Side-chain swaps in a minibinder against an HdeA/HdeB family protein

The target is an HdeA/HdeB family protein from Asticcacaulis.

Target sequence: MFGRLVMGMMLVAGAAQAQTAVPPAPVPQSSKQELEEFAKGCAAVYLMAADTAKGDDLSQAMVRGASTVDYYRQSTGLTAEQVNQAITDMRDRLTERLARNPQPSLKELRANCDAAFSRAGG

Starting binder: NKKEDIKIFEKMAPEDLKLAIKTIIEMLKKALKKVMKKKPSEEYEKMKKFVEFVEKNVEKMSKKELVEALMILIEIFQILKEIED

In silico complex, binder last:
């Protein structure tokens, strides 16, 4: 159910590839695999955003990040350890990519993740 | 909105709640180190002890306890982030 709050989740094509993290326009008929790659990317983005977020924005990042991780684990069937490793690897790749090329910014990447939650109605 | 957050967490598997808790604890330790370096206080020591208590016990907590702990840890994180500048 928690993953269903990300209804209409956009494919974050670059999340799995880091270097192509600029999200395309949303497509409502994304495949399961595309939604899983988007979720992995968003989980990493929320974790990174929490480093600089404050107040309600911080709480939102933590809650949405946790929700996204839950969706990713349930959808993929991976163990918690495997999920943690996948998200950590994605975070490391995004960190390296942003250091080399700051566009799209972490804020822009997060905005696409947040948009998916807004379409789910909260 | 605490009620909405609780509903989200109550639908999560215990494994994912534990993962979220372990993740925020790592962030809290870093934040606590920063604020205590700037100005030690009894309140920060209490926060540190709570974080350590959860870390020690997370694997044997019930789902209800995991949700409650996660909510408190997020609140502590919000407080610390406002202080650390």
């Amino acid at each position: 159910m928690f993953g269903r709050l990300v209804m209409g989740m956009m494919l974050v094509a670059g999340a799995a590839q880091a270097q192509t993290a600029v999200p395309p326009a949303p497509v409502p008929q994304s495949s399961k695999q595309e939604l899983e790659e988007f979720a992995k990317g968003c989980a990493a983005v929320y974790l990174m955003a929490a480093d600089t977020a404050k107040g309600d924005d911080l709480s939102q990042a933590m809650v949405r990040g946790a929700s996204t991780v839950d969706y990713y684990r349930q959808s993929t069937g991976l163990t918690a350890e495997q999920v943690n490793q996948a998200i950590t690897d994605m975070r490391d790749r995004l960190t390296e990519r942003l250091a080399r090329n700051p566009q799209p910014s972490l804020k822009e990447l997060r905005a696409n993740c947040d948009a998916a939650f807004s379409r789910a109605g909260g | 909105n605490k009620k909405e957050d609780i509903k989200i967490f109550e639908k999560m598997a215990p494994e994912d709640l534990k993962l979220a808790i372990k993740t925020i604890i790592e962030m809290l330790k870093k934040a606590l180190k920063k604020v205590m370096k700037k100005k030690p206080s009894e309140e920060y020591e209490k926060m540190k002890k709570f974080v350590e208590f959860v870390e020690k016990n997370v694997e044997k907590m019930s789902k209800k306890e995991l949700v409650e702990a996660l909510m408190i840890l997020i609140e502590i994180f919000q407080i610390l982030k406002e202080i650390e500048d």

Nothing here is measured at the bench; every structure and every effect on binding is a computed prediction.

1. F77K leaves the binder with weaker predicted binding than the starting design. In the binder's fourth helix, Phe77 rests against target Leu58 and Met62. Lysine keeps Leu58 and hydrogen-bonds to the backbone of target Asp51, but lets go of Met62, as does binder Ile24. The new bond apparently does not repay the lost nonpolar contact, and the starting sequence remains the working design.

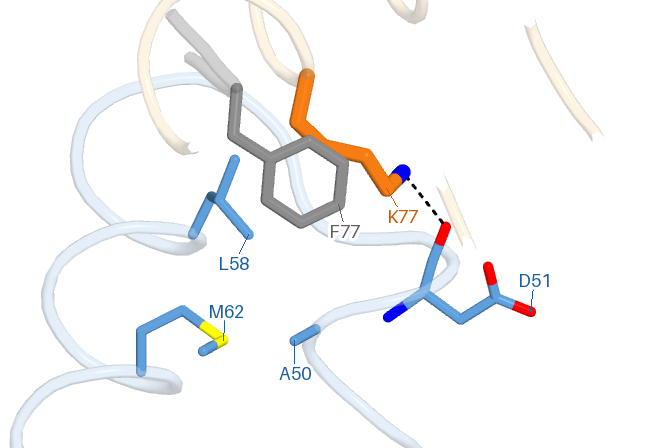
F77K beside target Asp51, Leu58 and Met62, with the old side chain gray, the new one orange and target residues blue. Only one of the repeated predictions is pictured each time, with dashes for its possible hydrogen bonds; the description keeps to bonds found in a majority of the models.

2. The binder bearing N1S and A13D is predicted to engage the target far more tightly than the working design does. Binder position 1 makes no lasting contact before or after. In a binder loop, Asp13 retains alanine's backbone hydrogen bond to target Asp70 and adds a salt bridge to target Arg73. That charge pair is the likelier cause, although neither swap is tested alone. Both are carried forward.

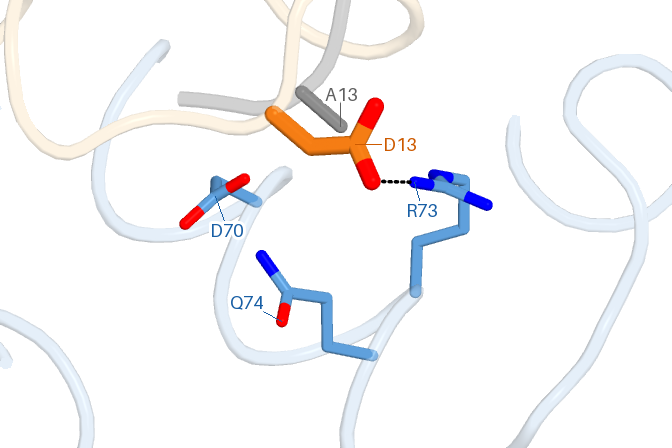
A13D with target Asp70, Arg73 and Gln74.

3. Following D13Q, D16K and D85Q, the modelled complex shows severely impaired binding. The candidate cannot be placed reliably, so its contacts are unknown. The swaps remove the aspartates that pair with target Arg73 (binder 13 and 16) and Lys54 (binder 85), and binder Lys16 would bring a positive charge near the arginine. Lost charge complementarity is a plausible joint cause, and the swaps are dropped.

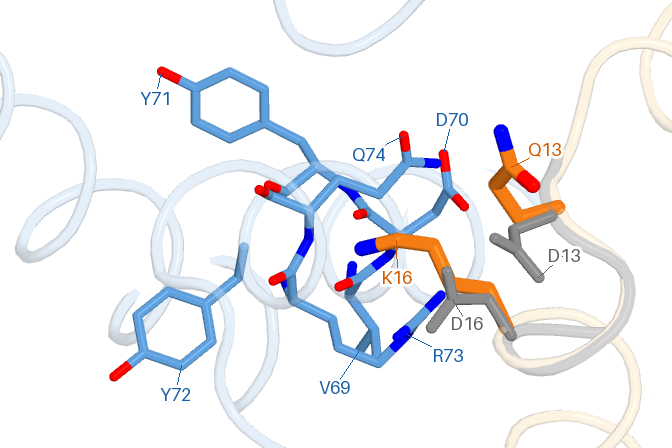
D16K and D13Q, laid onto the earlier design's pose, near target Asp70 and Arg73.

4. The Q78R, K81Y and D85S candidate is expected to bind far less tightly than the working design. Beforehand, binder Gln78 and Lys81 hydrogen-bond to the target backbone at Gly55 and Asp51 respectively, while binder Asp85 pairs with target Lys54. No dependable arrangement emerges afterwards. Added bulk or lost polar contacts could be responsible, and none of the swaps is kept.

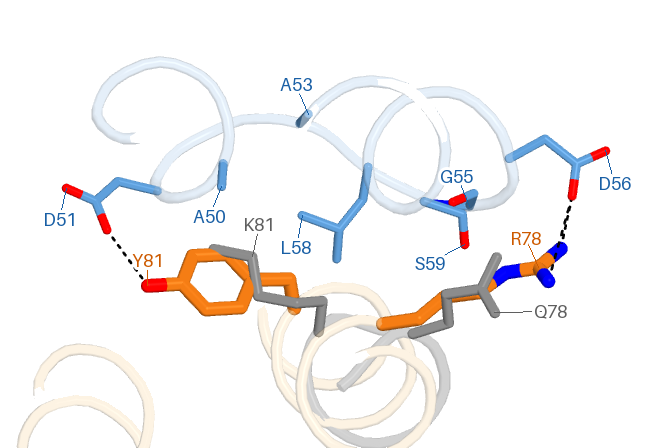
K81Y and Q78R among target Asp51, Gly55, Leu58 and Ser59.

5. For K81D, the prediction is greatly weakened binding relative to the working design. Binder Lys81, in the fourth helix, lies along target Leu58 and donates a hydrogen bond to the backbone of target Asp51. The candidate's placement is uncertain, but aspartate is shorter, cannot donate that bond and may be repelled by Asp51. The lysine stays.

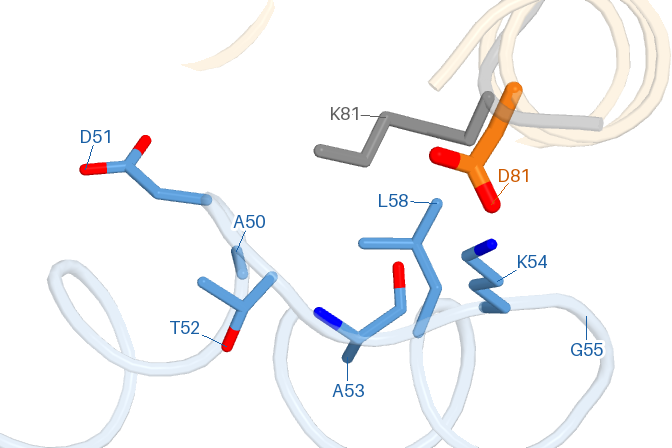
K81D with target Asp51, Lys54 and Leu58.

6. Q78V makes the design a stronger predicted binder. Gln78, in the binder's fourth helix, touches target Gly55 and bonds to its backbone. Valine gives up the bond but fits against target Gly55, Leu58 and Ser59, while binder Glu82 picks up a bond to the Gly55 backbone. A compact nonpolar group seems to suit this surface, and Val78 joins the working design.

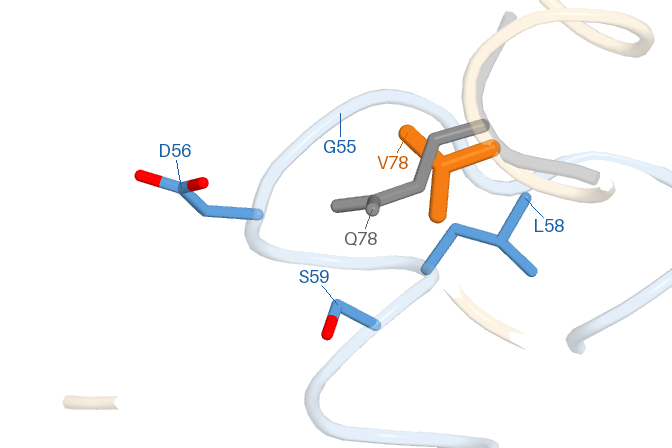
Q78V beside target Gly55, Leu58 and Ser59.

7. The binder bearing M27S and D85L is modelled as engaging the target far less tightly than the working design does. Met27, in the binder's second helix, reaches target Met62, whereas serine finds no stable partner. At the binder's end, Leu85 only grazes target Lys54, where aspartate forms a salt bridge. The binder shifts, and its Lys81 gains backbone bonds to target Ala50 and Ala53 without rescuing it. Either loss may matter, and both swaps are discarded.

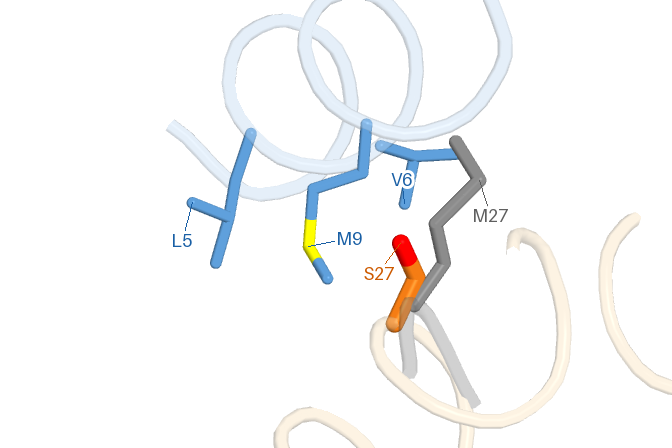
M27S, with the old binder laid onto the new pose, and target Leu5, Val6 and Met9.

8. Following K11D, I74S and E82Y, computed binding is sharply impaired. In the working design, binder Lys11 makes a backbone hydrogen bond with target Arg4, binder Ile74 sits against target Ser59 and Met62, and binder Glu82 meets target Lys54 and Gly55. The candidate has no trustworthy placement. Serine probably covers Met62 poorly, but the effects cannot be separated, and the working design stands.

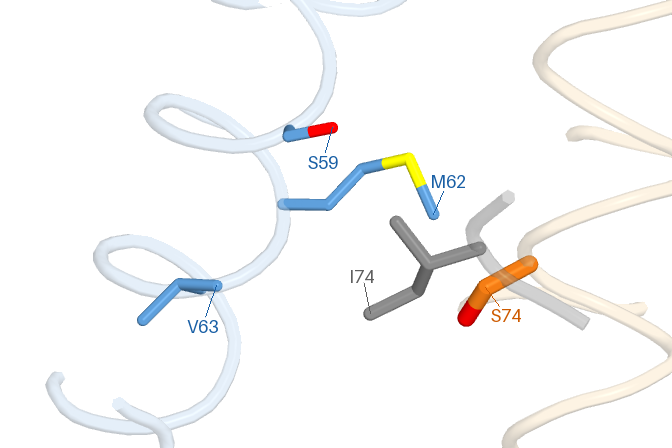
I74S with target Ser59, Met62 and Val63.

9. The I74V and F77V candidate should, by prediction, bind far less tightly than the working design. Both swaps shrink side chains on the binder's fourth helix. Val74 still meets target Ser59 and Met62, but Val77 loses target Leu58, and binder Met27 parts from Met62. The valines probably underfill this hydrophobic patch, and neither is kept.

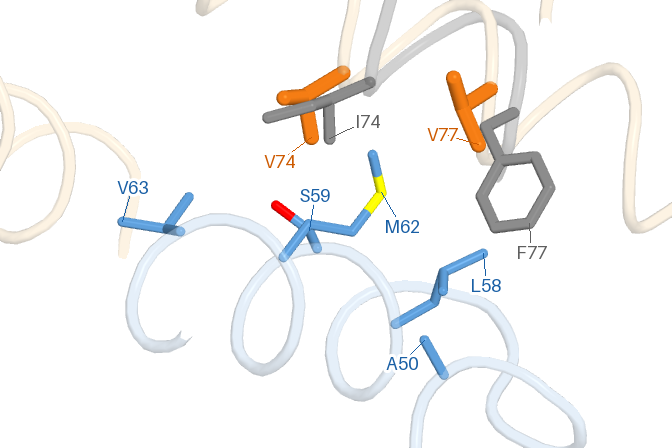
I74V and F77V facing target Leu58, Ser59 and Met62.

10. For E15I, A20L and E82D, predicted binding is much weakened. On the binder's second helix, Leu20 settles against target Ala66, which alanine only brushes, but Ile15 loses glutamate's contact with target Arg73. Binder Asp82, shorter than glutamate, scarcely reaches target Lys54 and drops the bond to target Gly55. Binder Met27 also leaves target Met62. Together the losses seem to outweigh the gains, and the candidate is set aside.

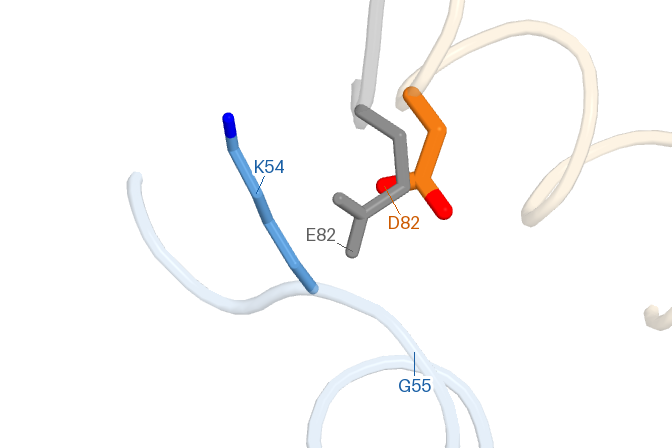
E82D beside target Lys54 and Gly55.

11. I24A, L70Y and F77L leave the design a stronger predicted binder. Binder Leu70 has no regular target partner, but Tyr70 extends from the fourth helix onto target Met62 and Ala66 and hydrogen-bonds to the Met62 backbone. Binder Ala24 largely withdraws from Met62, while binder Leu77 keeps phenylalanine's contacts with target Leu58 and Met62. The smaller residues may make room for the tyrosine, though no swap is isolated. All three are carried forward.

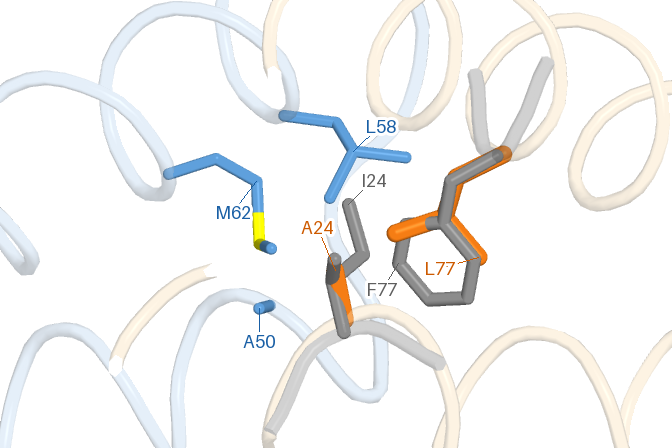
F77L and I24A with target Ala50, Leu58 and Met62.

12. The binder bearing D16V is expected to engage the target about as tightly as the working design does. Asp16, in the binder's second helix, forms a salt bridge with target Arg73 but lies near the like charge of target Asp70. Valine touches both, along with target Val69. Removing an attraction and a repulsion together may roughly cancel, and Asp16 is retained.

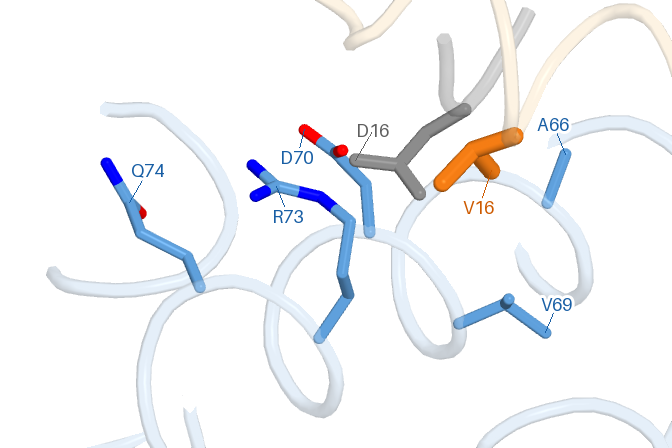
D16V near target Val69, Asp70 and Arg73.

13. Following F9Y and T23S, the complex shows essentially unchanged predicted binding. Either aromatic ring at position 9, in the binder's first helix, rests on target Val63, and either small residue at binder position 23 only skims target Leu47. These conservative swaps preserve the contacts and are not adopted.

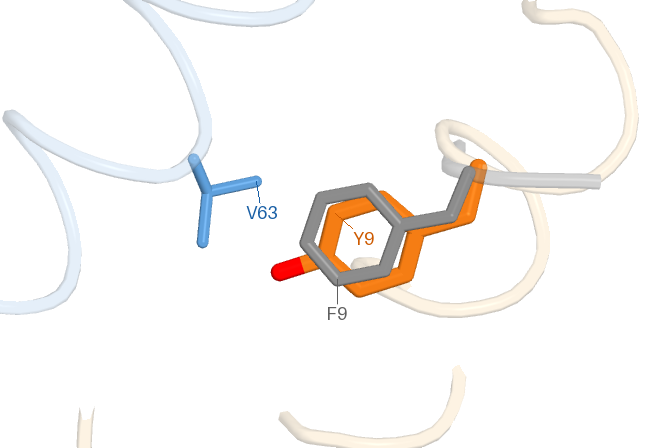
F9Y beside target Val63.

14. The K11N, D16Y and Y70F candidate is predicted to bind far less tightly than the working design. Binder position 11 stays peripheral. Binder Tyr16 meets target Ala66 and Val69 instead of Asp70 and Arg73, and binder Asp13 loses its backbone bond to Asp70. Binder Phe70, lacking the hydroxyl, keeps Ala66 but neither bonds to nor touches target Met62. Either disturbed site could explain the decline, and the swaps are dropped.

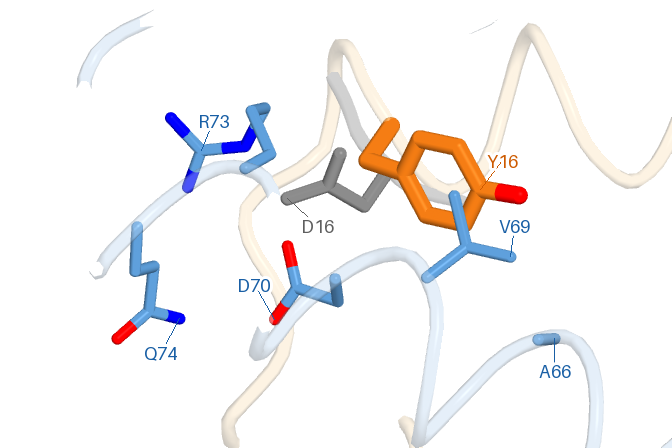
D16Y among target Ala66, Val69, Asp70 and Arg73.

15. For E15Q, computed binding is about level with the working design. Glu15, in the binder's second helix, leans on target Arg73, and glutamine does likewise while adding a hydrogen bond. That bond perhaps just replaces a loose charge attraction, and Glu15 remains.

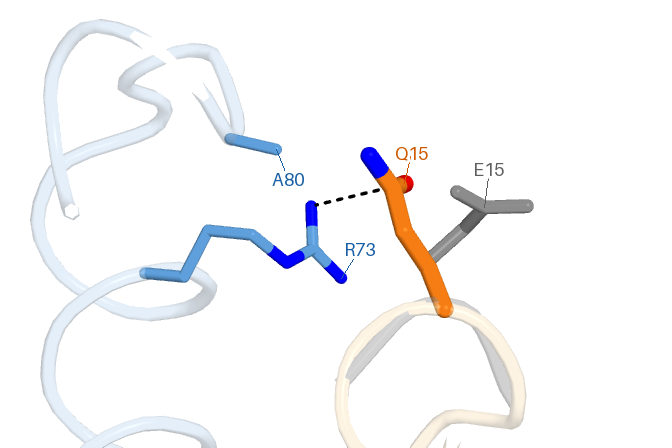
E15Q with target Arg73 and Ala80.

16. L77K leaves the design a roughly equal predicted binder. Like leucine, binder Lys77 contacts target Leu58 and Met62, and it adds a bond to the backbone of target Ala50, although binder Met27 loses Met62. Unlike the lysine of the first candidate, this one reaches both hydrophobic residues, which may explain why it is tolerated. Leu77 stays.

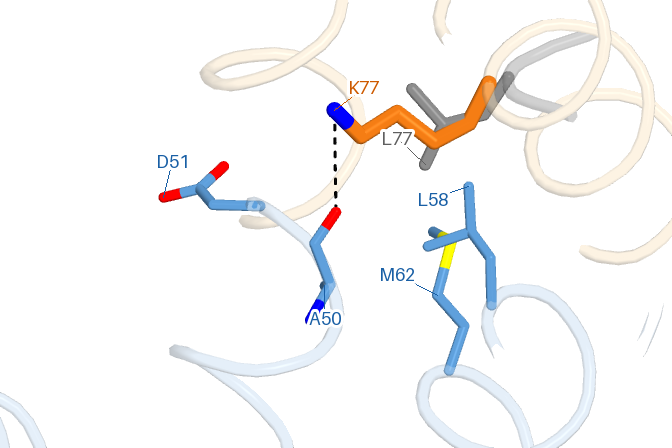
L77K beside target Ala50, Leu58 and Met62.

The best design is candidate 11, which carries N1S, A13D, I24A, L70Y, F77L and Q78V. Its interface is modelled with confidence, and its predicted binding is far better than that of the starting design.

Final binder: SKKEDIKIFEKMDPEDLKLAIKTAIEMLKKALKKVMKKKPSEEYEKMKKFVEFVEKNVEKMSKKELVEAYMILIEILVILKEIED

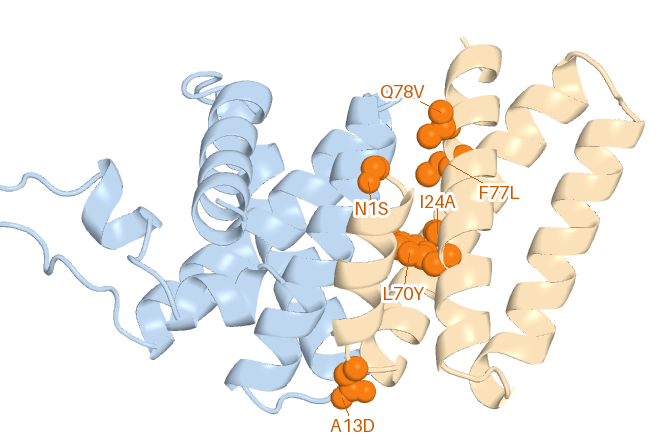
The final complex, with the target pale blue, the binder pale orange and side chains that differ from the start as orange spheres.

The predictions favor a binder that covers the target's helical surface from Leu58 to Ala66 with largely nonpolar side chains. Binder Tyr70, Ile74 and Val78 do this, with tyrosine also bonding to the target backbone. Binder position 77 fares best with a side chain that spans target Leu58 and Met62. Binder Met27 adjoins this patch, and either phenylalanine or tyrosine at binder position 9 covers target Val63.

At the flanks, the predictions favor polar partners: binder Asp13 for target Arg73, binder Lys81 for the backbone of target Asp51, and possibly binder Glu82 and Asp85 for target Lys54. Binder positions 15 and 16 each tolerate a neutral replacement, glutamine and valine respectively. The clearest thing to avoid is aspartate at binder position 81. Combined swaps also argue against trimming binder positions 27, 74 and 77 to small side chains, or stripping several acids that face the target's basic residues.